The target is a MarR family transcriptional regulator from Actinomycetes.

Target sequence: MYMSDDNKPIGWWLKELDRLIEASLDSVLATEGLSRRQWQALNAASEEQPIAVALAPFLAGDPAELAAVTDPLAGRGWLDGEQLTPAGRAALDRLTERMTAQRRRLTAGIDATEYAMAVDVLRRMAVNARS

Starting nanobody, numbered sequentially along the chain: QVQLVESGGGSVQAGGSLRLSCAASGTVHLIAKMGWFRQAPGKEREGVAALRTDSGRTYYADSVKGRFTVSLDNAKNTVYLQMNSLKPEDTALYYCAATEAIAGPALRPERYQYWGQGTQVTVSA

Predicted starting complex, target first:
């Protein structure tokens, strides 16, 4: 059994939107054969942040897991140690452009005031749920 | 389409303080980074300070670290630059800038899409 969109509660929409946003990210990363951790590694490098620090919440400090993320990026010639190469910069720019395009599509037909209102309401609900 | 309007510029003696403001309007929910840039006469525009809108992480040019602070008021879509211990070499036209790019260097002017008209800061000896 399925419900119409008009009858779905906020919790259904939160789960569905989270799923769709994550699928959209994975779709962009798939065009370059990248994992989410590898994308995070490229982001950290682009801002000269140590990759181990940026990934620590996800890798529990395991050096072998860090190498599993970064070695393929180095193998492509995108990283040299902790730093982006020119090829890595070009790849990051391609991915960033696609990610930016998807962020625009997500909010098509939704102005900034509507967006801010939705975020504020969700934030206030989260505050209430903790109390 | 993002518009940026700076304010708070002016003249001050060396050692003084100023606070610059930049109000953003339009598609502000798409902005990933906001920053401050400056251009002195005969010099190229240079990055001063910037922040990420998602995390609040900040970036500073070495010449201003410890003296300048960038901050964001999300409710007002306004970024601030608190400038303390001002020096004559801080004299410049200060620009607010914004970009939708979620990655890339934060203090490079060529990475920014939207620009304000600038506000003059003059620091006299």
């Amino acid at each position: 059994m399925y419900m119409s969109d008009d009858n779905k509660p906020i919790g259904w929409w939160l789960k569905e939107l989270d799923r769709l946003i994550e699928a959209s990210l994975d779709s962009v990363l798939a065009t370059e054969g990248l994992s989410r951790r590898q994308w995070q590694a490229l982001n950290a490098a682009s801002e000269e942040q140590p990759i181990a620090v940026a990934l620590a919440p996800f890798l529990a400090g395991d050096p072998a897991e860090l190498a599993a993320v970064t070695d393929p990026l180095a193998g492509r010639g995108w990283l040299d140690g902790e730093q982006l190469t020119p090829a890595g910069r070009a790849a990051l720019d391609r991915l960033t452009e696609r990610m930016t395009a998807q962020r625009r599509r997500l909010t098509a037909g939704i102005d900034a005031t509507e967006y801010a209102m939705a975020v504020d309401v969700l934030r206030r609900m989260a505050v209430n749920a903790r109390s | 389409q993002v518009q940026l309007v700076e304010s708070g510029g002016g003249s001050v003696q060396a050692g003084g303080s100023l606070r610059l403001s930049c109000a953003a309007s339009g598609t502000v929910h798409l902005i990933a980074k906001m920053g401050w840039f400056r251009q002195a006469p005969g010099k190229e525009r240079e990055g001063v300070a910037a922040l990420r809108t998602d995390s609040g992480r900040t970036y500073y040019a070495d010449s201003v670290k410890g003296r300048f602070t960038v901050s964001l008021d999300n409710a007002k879509n306004t970024v601030y630059l608190q400038m303390n211990s001002l020096k004559p070499e801080d004299t410049a036209l200060y620009y607010c800038a914004a970009t939708e790019a979620i990655a890339g260097p934060a203090l490079r002017p060529e990475r920014y899409q939207y620009w304000g008209q600038g506000t003059q800061v003059t620091v006299s000896a």

All structures and binding effects here are computed, and would need confirming by experiment.

## Mutant 1: L30H

We begin in the binder's CDR1 with L30H. The leucine rests against target R104, and its backbone hydrogen-bonds to target R103. Relative to the starting design, our first incumbent, this makes a far poorer predicted binder. No reliable pose emerges, but a polar ring may be ill suited to lying along the arginine's greasy stem.

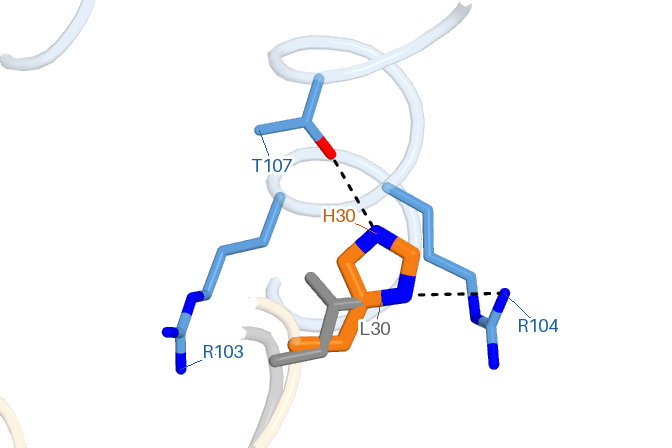
L30H near target R103, R104 and T107, with the old side chain gray, the new one orange and target residues blue. Only one of the repeated predictions is pictured each time, with dashes for its possible hydrogen bonds; the text goes by what most predictions agree on, which may be fewer bonds.

## Mutant 2: A103F

In CDR3, A103F enlarges an alanine that touches target L92. With it in place, the target is predicted to be engaged much worse than by the incumbent. The ring reaches target W39, N43, L92 and M99, but binder E100 loses its backbone hydrogen bond to target R103. The bulk probably displaces the loop.

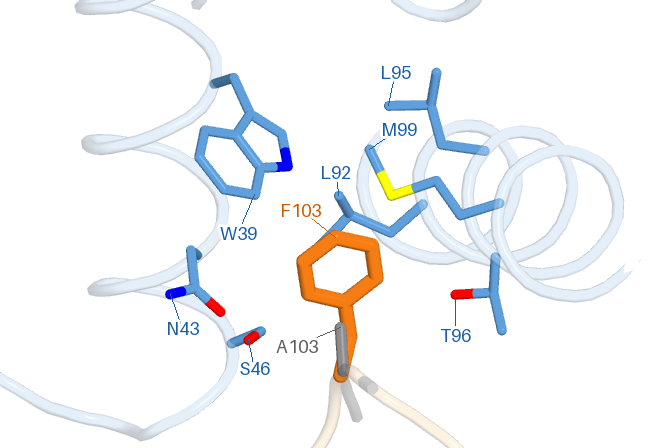
A103F among target W39, N43, L92 and M99.

## Mutant 3: H29F

H29F replaces a CDR1 histidine that hydrogen-bonds to target T107 and lies against T107, A112 and Y115. Should we make this change, recognition is expected to deteriorate. Phenylalanine keeps the packing but cannot form the hydrogen bond, so the ring's polar atoms seem to matter.

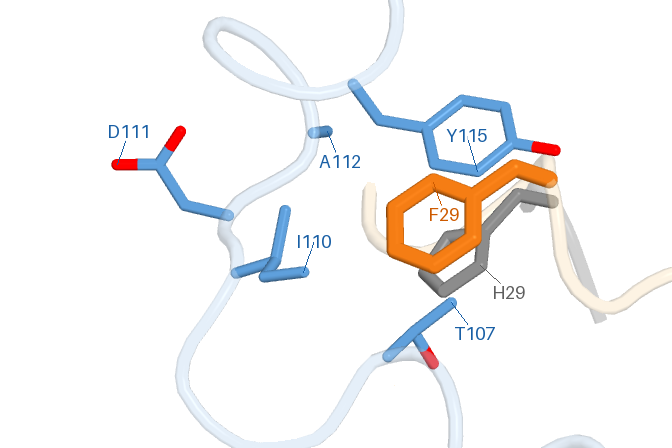
H29F beside target T107, A112 and Y115.

## Mutant 4: R57S

Now to CDR2 and R57S. The arginine forms a salt bridge with target E47, and both touches and hydrogen-bonds to target Q49. Against the incumbent, serine makes a much weaker binder in the prediction. The model cannot place it with confidence; presumably serine lacks the reach and charge to hold these partners.

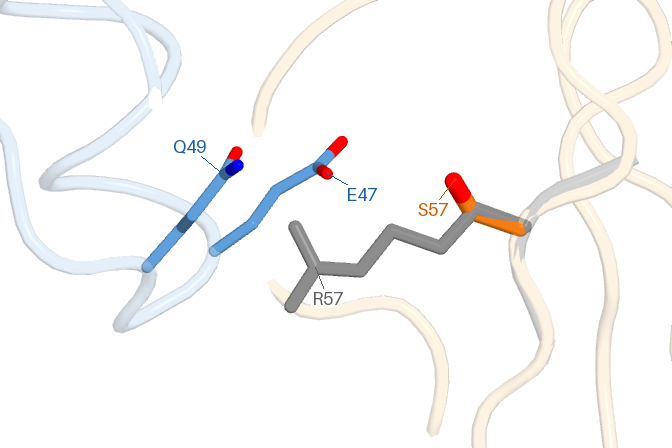
R57S, laid onto the earlier design's pose, near target E47 and Q49.

## Mutant 5: G26L

G26L adds a side chain where CDR1 only grazes target A112. With leucine there, modelled engagement falls far below the incumbent's. There is no trustworthy pose to inspect, though the loop may need glycine's unusual backbone freedom.

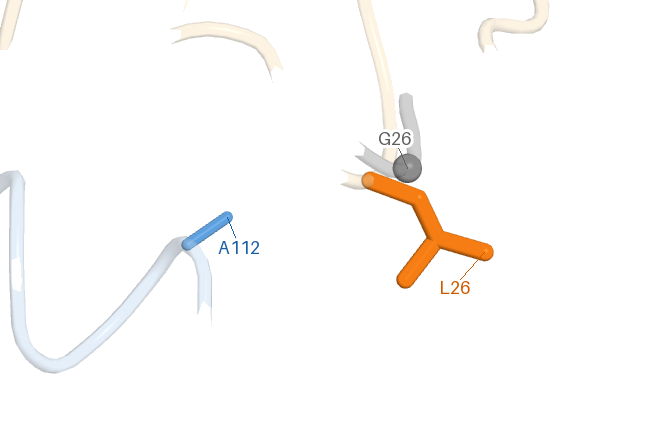
G26L near target A112.

## Mutant 6: I102V

I102V trims a CDR3 isoleucine that sits against target W39, M99 and R103. Should we trim it, recognition is predicted to improve, so this mutant becomes the incumbent. Valine keeps M99 and R103 and gives up W39. A lost contact hardly explains a gain, but the smaller branched side chain may let the loop settle more comfortably.

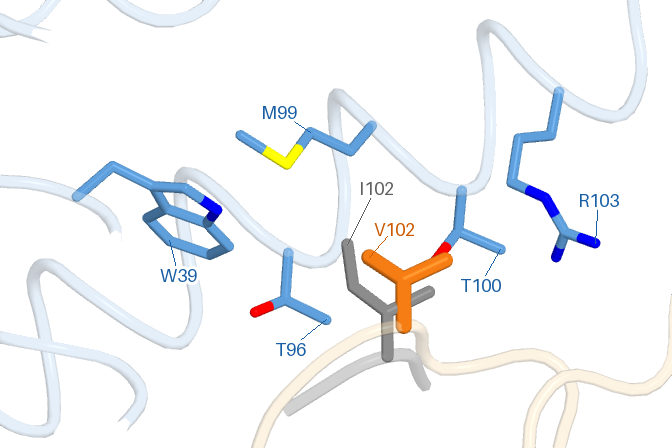
I102V among target W39, M99 and R103.

## Mutant 7: A106S

A106S adds a hydroxyl at a CDR3 position with no lasting target contact. Relative to the incumbent, it makes a better predicted binder, and we carry it forward. The serine hydrogen-bonds to target E47 through both backbone and side chain, a likely source of the gain. Other contacts shift too: binder K33 replaces R52 in pairing with E47, and binder H29 and I31 gain backbone hydrogen bonds to target R103.

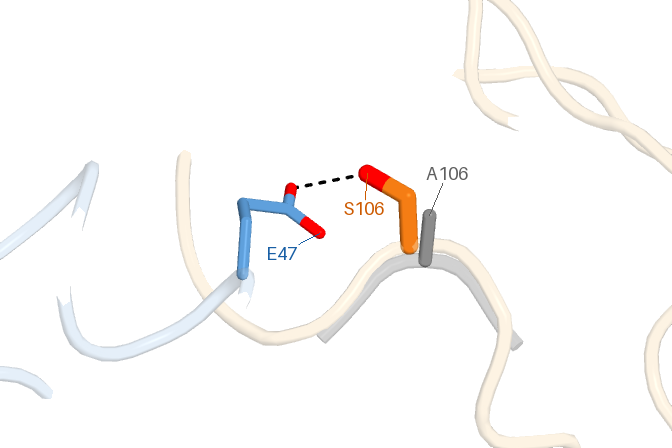
A106S beside target E47.

## Mutant 8: R52N, S55D, P105Y

Here three changes come together: R52N and S55D in CDR2, and P105Y in CDR3. Neither CDR2 residue holds the target steadily, and the proline just brushes target S46 and E47. With all three in place, the target is predicted to be engaged better, and the trio joins the incumbent.

N52 and D55 make no steady contact either. Y105 lies against target S46 and L92, and its backbone hydrogen-bonds to E47. Binder D54 gains a salt bridge with target R103, and binder G104 a backbone hydrogen bond to target N43, while the K33 bridge goes. The tyrosine plausibly fills an open surface, but we cannot divide the credit.

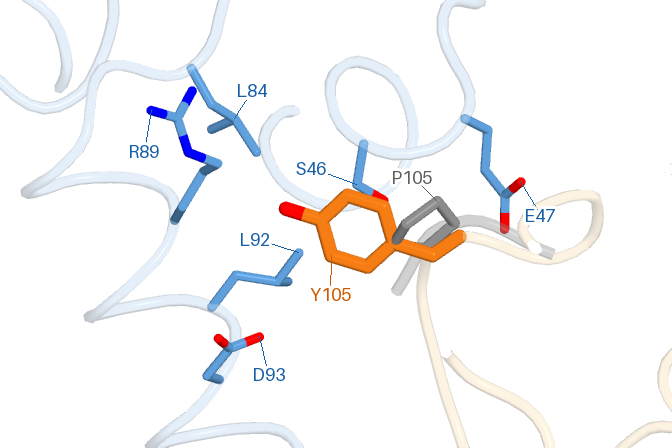
P105Y near target S46, E47 and L92.

## Mutant 9: A32V, V102P, Y105G

Next come A32V, V102P and Y105G. In CDR1, A32 skims target R103. V102 contacts target M99, T100 and R103, with a backbone hydrogen bond to T100, and Y105 holds target S46, L92 and E47. Should we make these changes, computed recognition deteriorates sharply.

V32 now presses on R103, P102 touches target T96 and M99 without the hydrogen bond, and G105 hardly reaches the target. Binder L30 and I31 also lose their backbone bonds to R103. Any of these shifts could contribute.

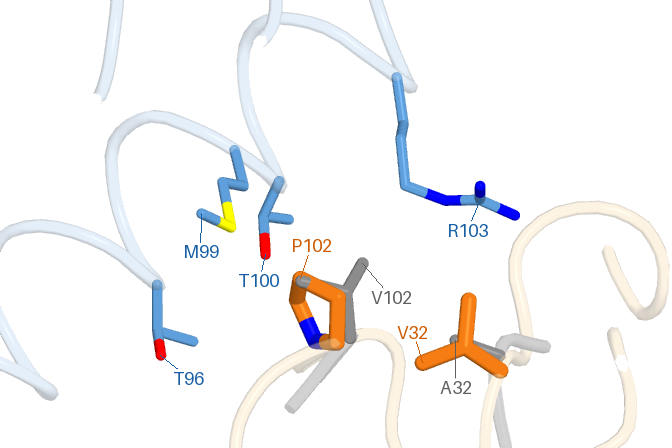
V102P and A32V near target T96, M99, T100 and R103.

## Mutant 10: E100Y, A103Q, R111K

E100Y, A103Q and R111K all lie in CDR3. Binder E100 and R111 form salt bridges with target R104 and D93 respectively, and A103 now rests on target W39. Compared with the incumbent, the set makes a poorer predicted binder.

K111 keeps its bridge and Q103 adds contact with target N43, but Y100 makes only glancing contacts, and binder G104 loses its bond to N43. The missing charge pair is one plausible cause.

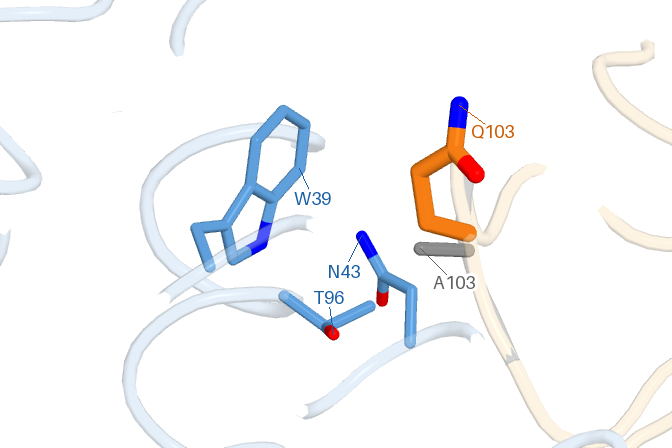
A103Q near target W39, N43 and T96.

## Mutant 11: E100S, A103P, L107I

Staying in CDR3, we take E100S, A103P and L107I. The old residues respectively pair with target R104, touch target W39 and graze target E47. With these changes, predicted engagement is far worse than the incumbent's. No dependable pose results. Serine removes the charge and proline constrains the backbone, but we cannot single out a cause.

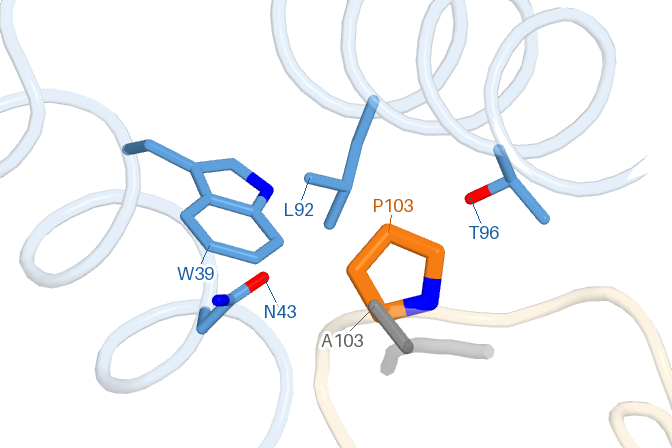
A103P near target W39, N43, L92 and T96.

## Mutant 12: Y59F, E100L, S106Q

This mutant combines Y59F, E100L and S106Q. CDR2's Y59 leans on target E47, S106 hydrogen-bonds to that same glutamate, and E100 pairs with target R104. Should all three change, recognition is expected to deteriorate greatly.

F59 loses steady contact, L100 scarcely meets the target, and Q106 touches E47 but keeps only the backbone bond. Weakening polar contacts at two sites probably adds up.

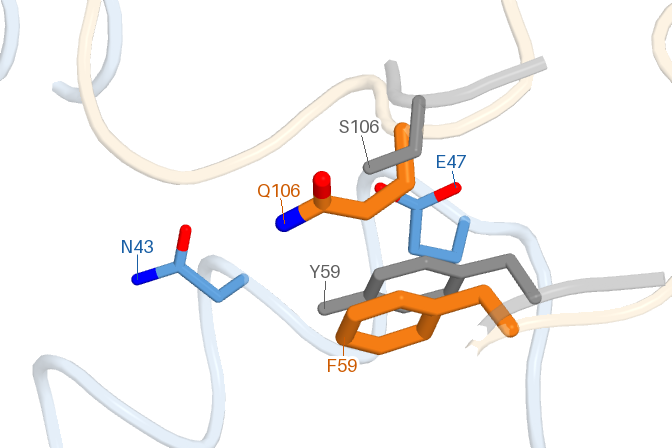
S106Q and Y59F near target N43 and E47.

## Mutant 13: Y105I

Y105I alone replaces the ring lying on target S46 and L92, at the residue whose backbone bonds to target E47. Relative to the incumbent, it makes a far poorer binder in the model. Isoleucine only brushes E47, and binder V102 loses its hold on target T100. Hydrophobicity alone seems insufficient; tyrosine's shape may help seat the whole loop.

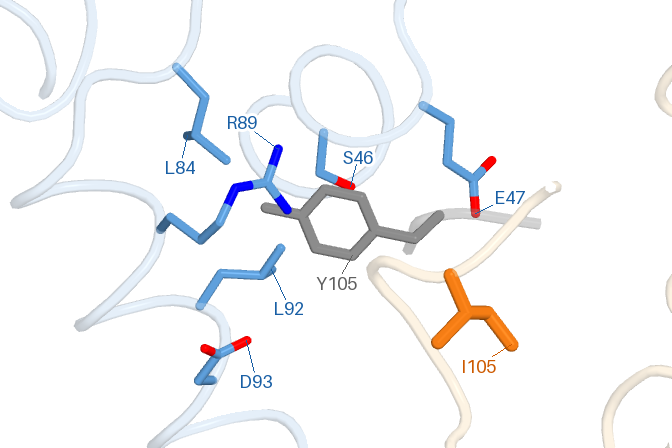
Y105I near target S46, E47 and L92.

## Mutant 14: A103F, Y105W, S106R

A103F, Y105W and S106R enlarge three CDR3 residues, which contact target W39, the S46 and L92 patch, and E47 respectively. With them in place, the target is predicted to be engaged much worse.

F103 touches a broad surface, but W105 moves to target E48 and R89, and R106 meets E47 without hydrogen bonds. Binder D54 and I31 both lose their links to target R103. Crowding probably shifts the binder.

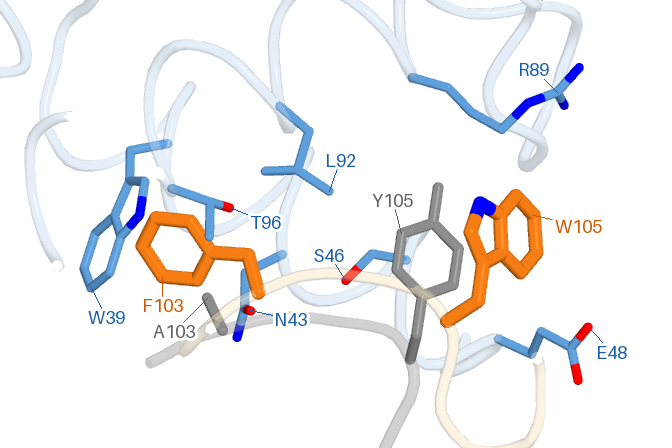
Y105W and A103F near target W39, N43, E48, R89 and L92.

## Mutant 15: A32V

Now we take A32V by itself, where alanine lightly touches target R103. Should we make it, predicted recognition deteriorates. Valine packs against R103, but binder I31 loses its backbone hydrogen bond to that arginine, suggesting that extra bulk disturbs a more useful contact.

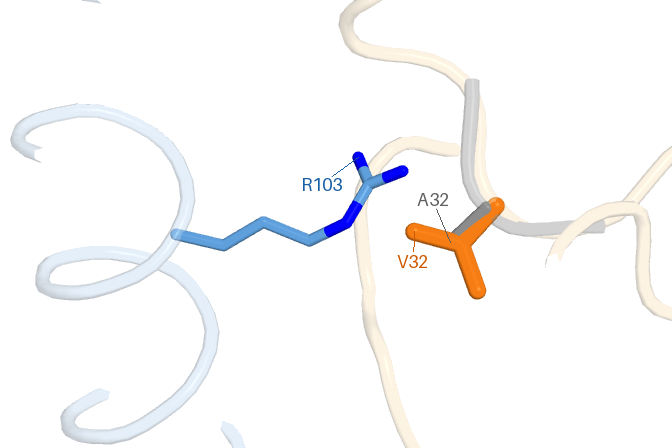
A32V beside target R103.

## What the target wants

The best design overall is mutant 8, carrying R52N, S55D, I102V, P105Y and A106S. It is predicted to bind far better than the start, with a confidently modelled interface.

Final sequence: QVQLVESGGGSVQAGGSLRLSCAASGTVHLIAKMGWFRQAPGKEREGVAALNTDDGRTYYADSVKGRFTVSLDNAKNTVYLQMNSLKPEDTALYYCAATEAVAGYSLRPERYQYWGQGTQVTVSA

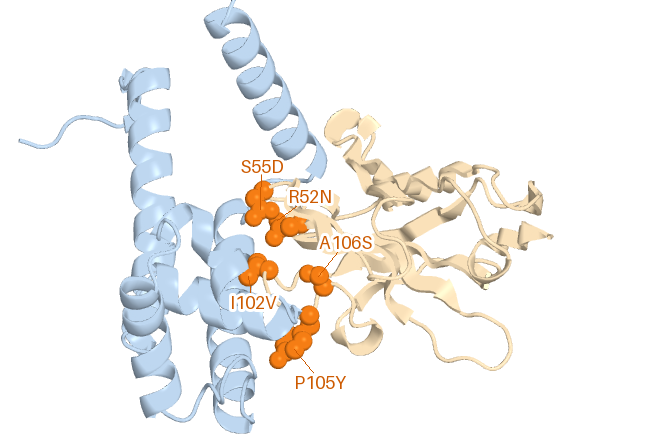
The final complex, with the target pale blue, the binder pale orange and side chains that differ from the start as orange spheres.

The predictions favor a CDR3 with compact valine at 102 against target M99, T100 and R103, small alanine at 103 against W39, tyrosine at 105 over S46 and L92, and serine at 106 bonding to E47.

Around that core, they favor the binder's polar H29 by target T107 and Y115, L30 on target R104, and long R57 reaching target Q49, with Y59 resting on target E47. Binder D54, E100 and R111 complement the charges of target R103, R104 and D93, though no single change tests those pairs.

They disfavor bulk at binder positions 26, 32 and 103, and added packing that costs backbone hydrogen bonds to target R103.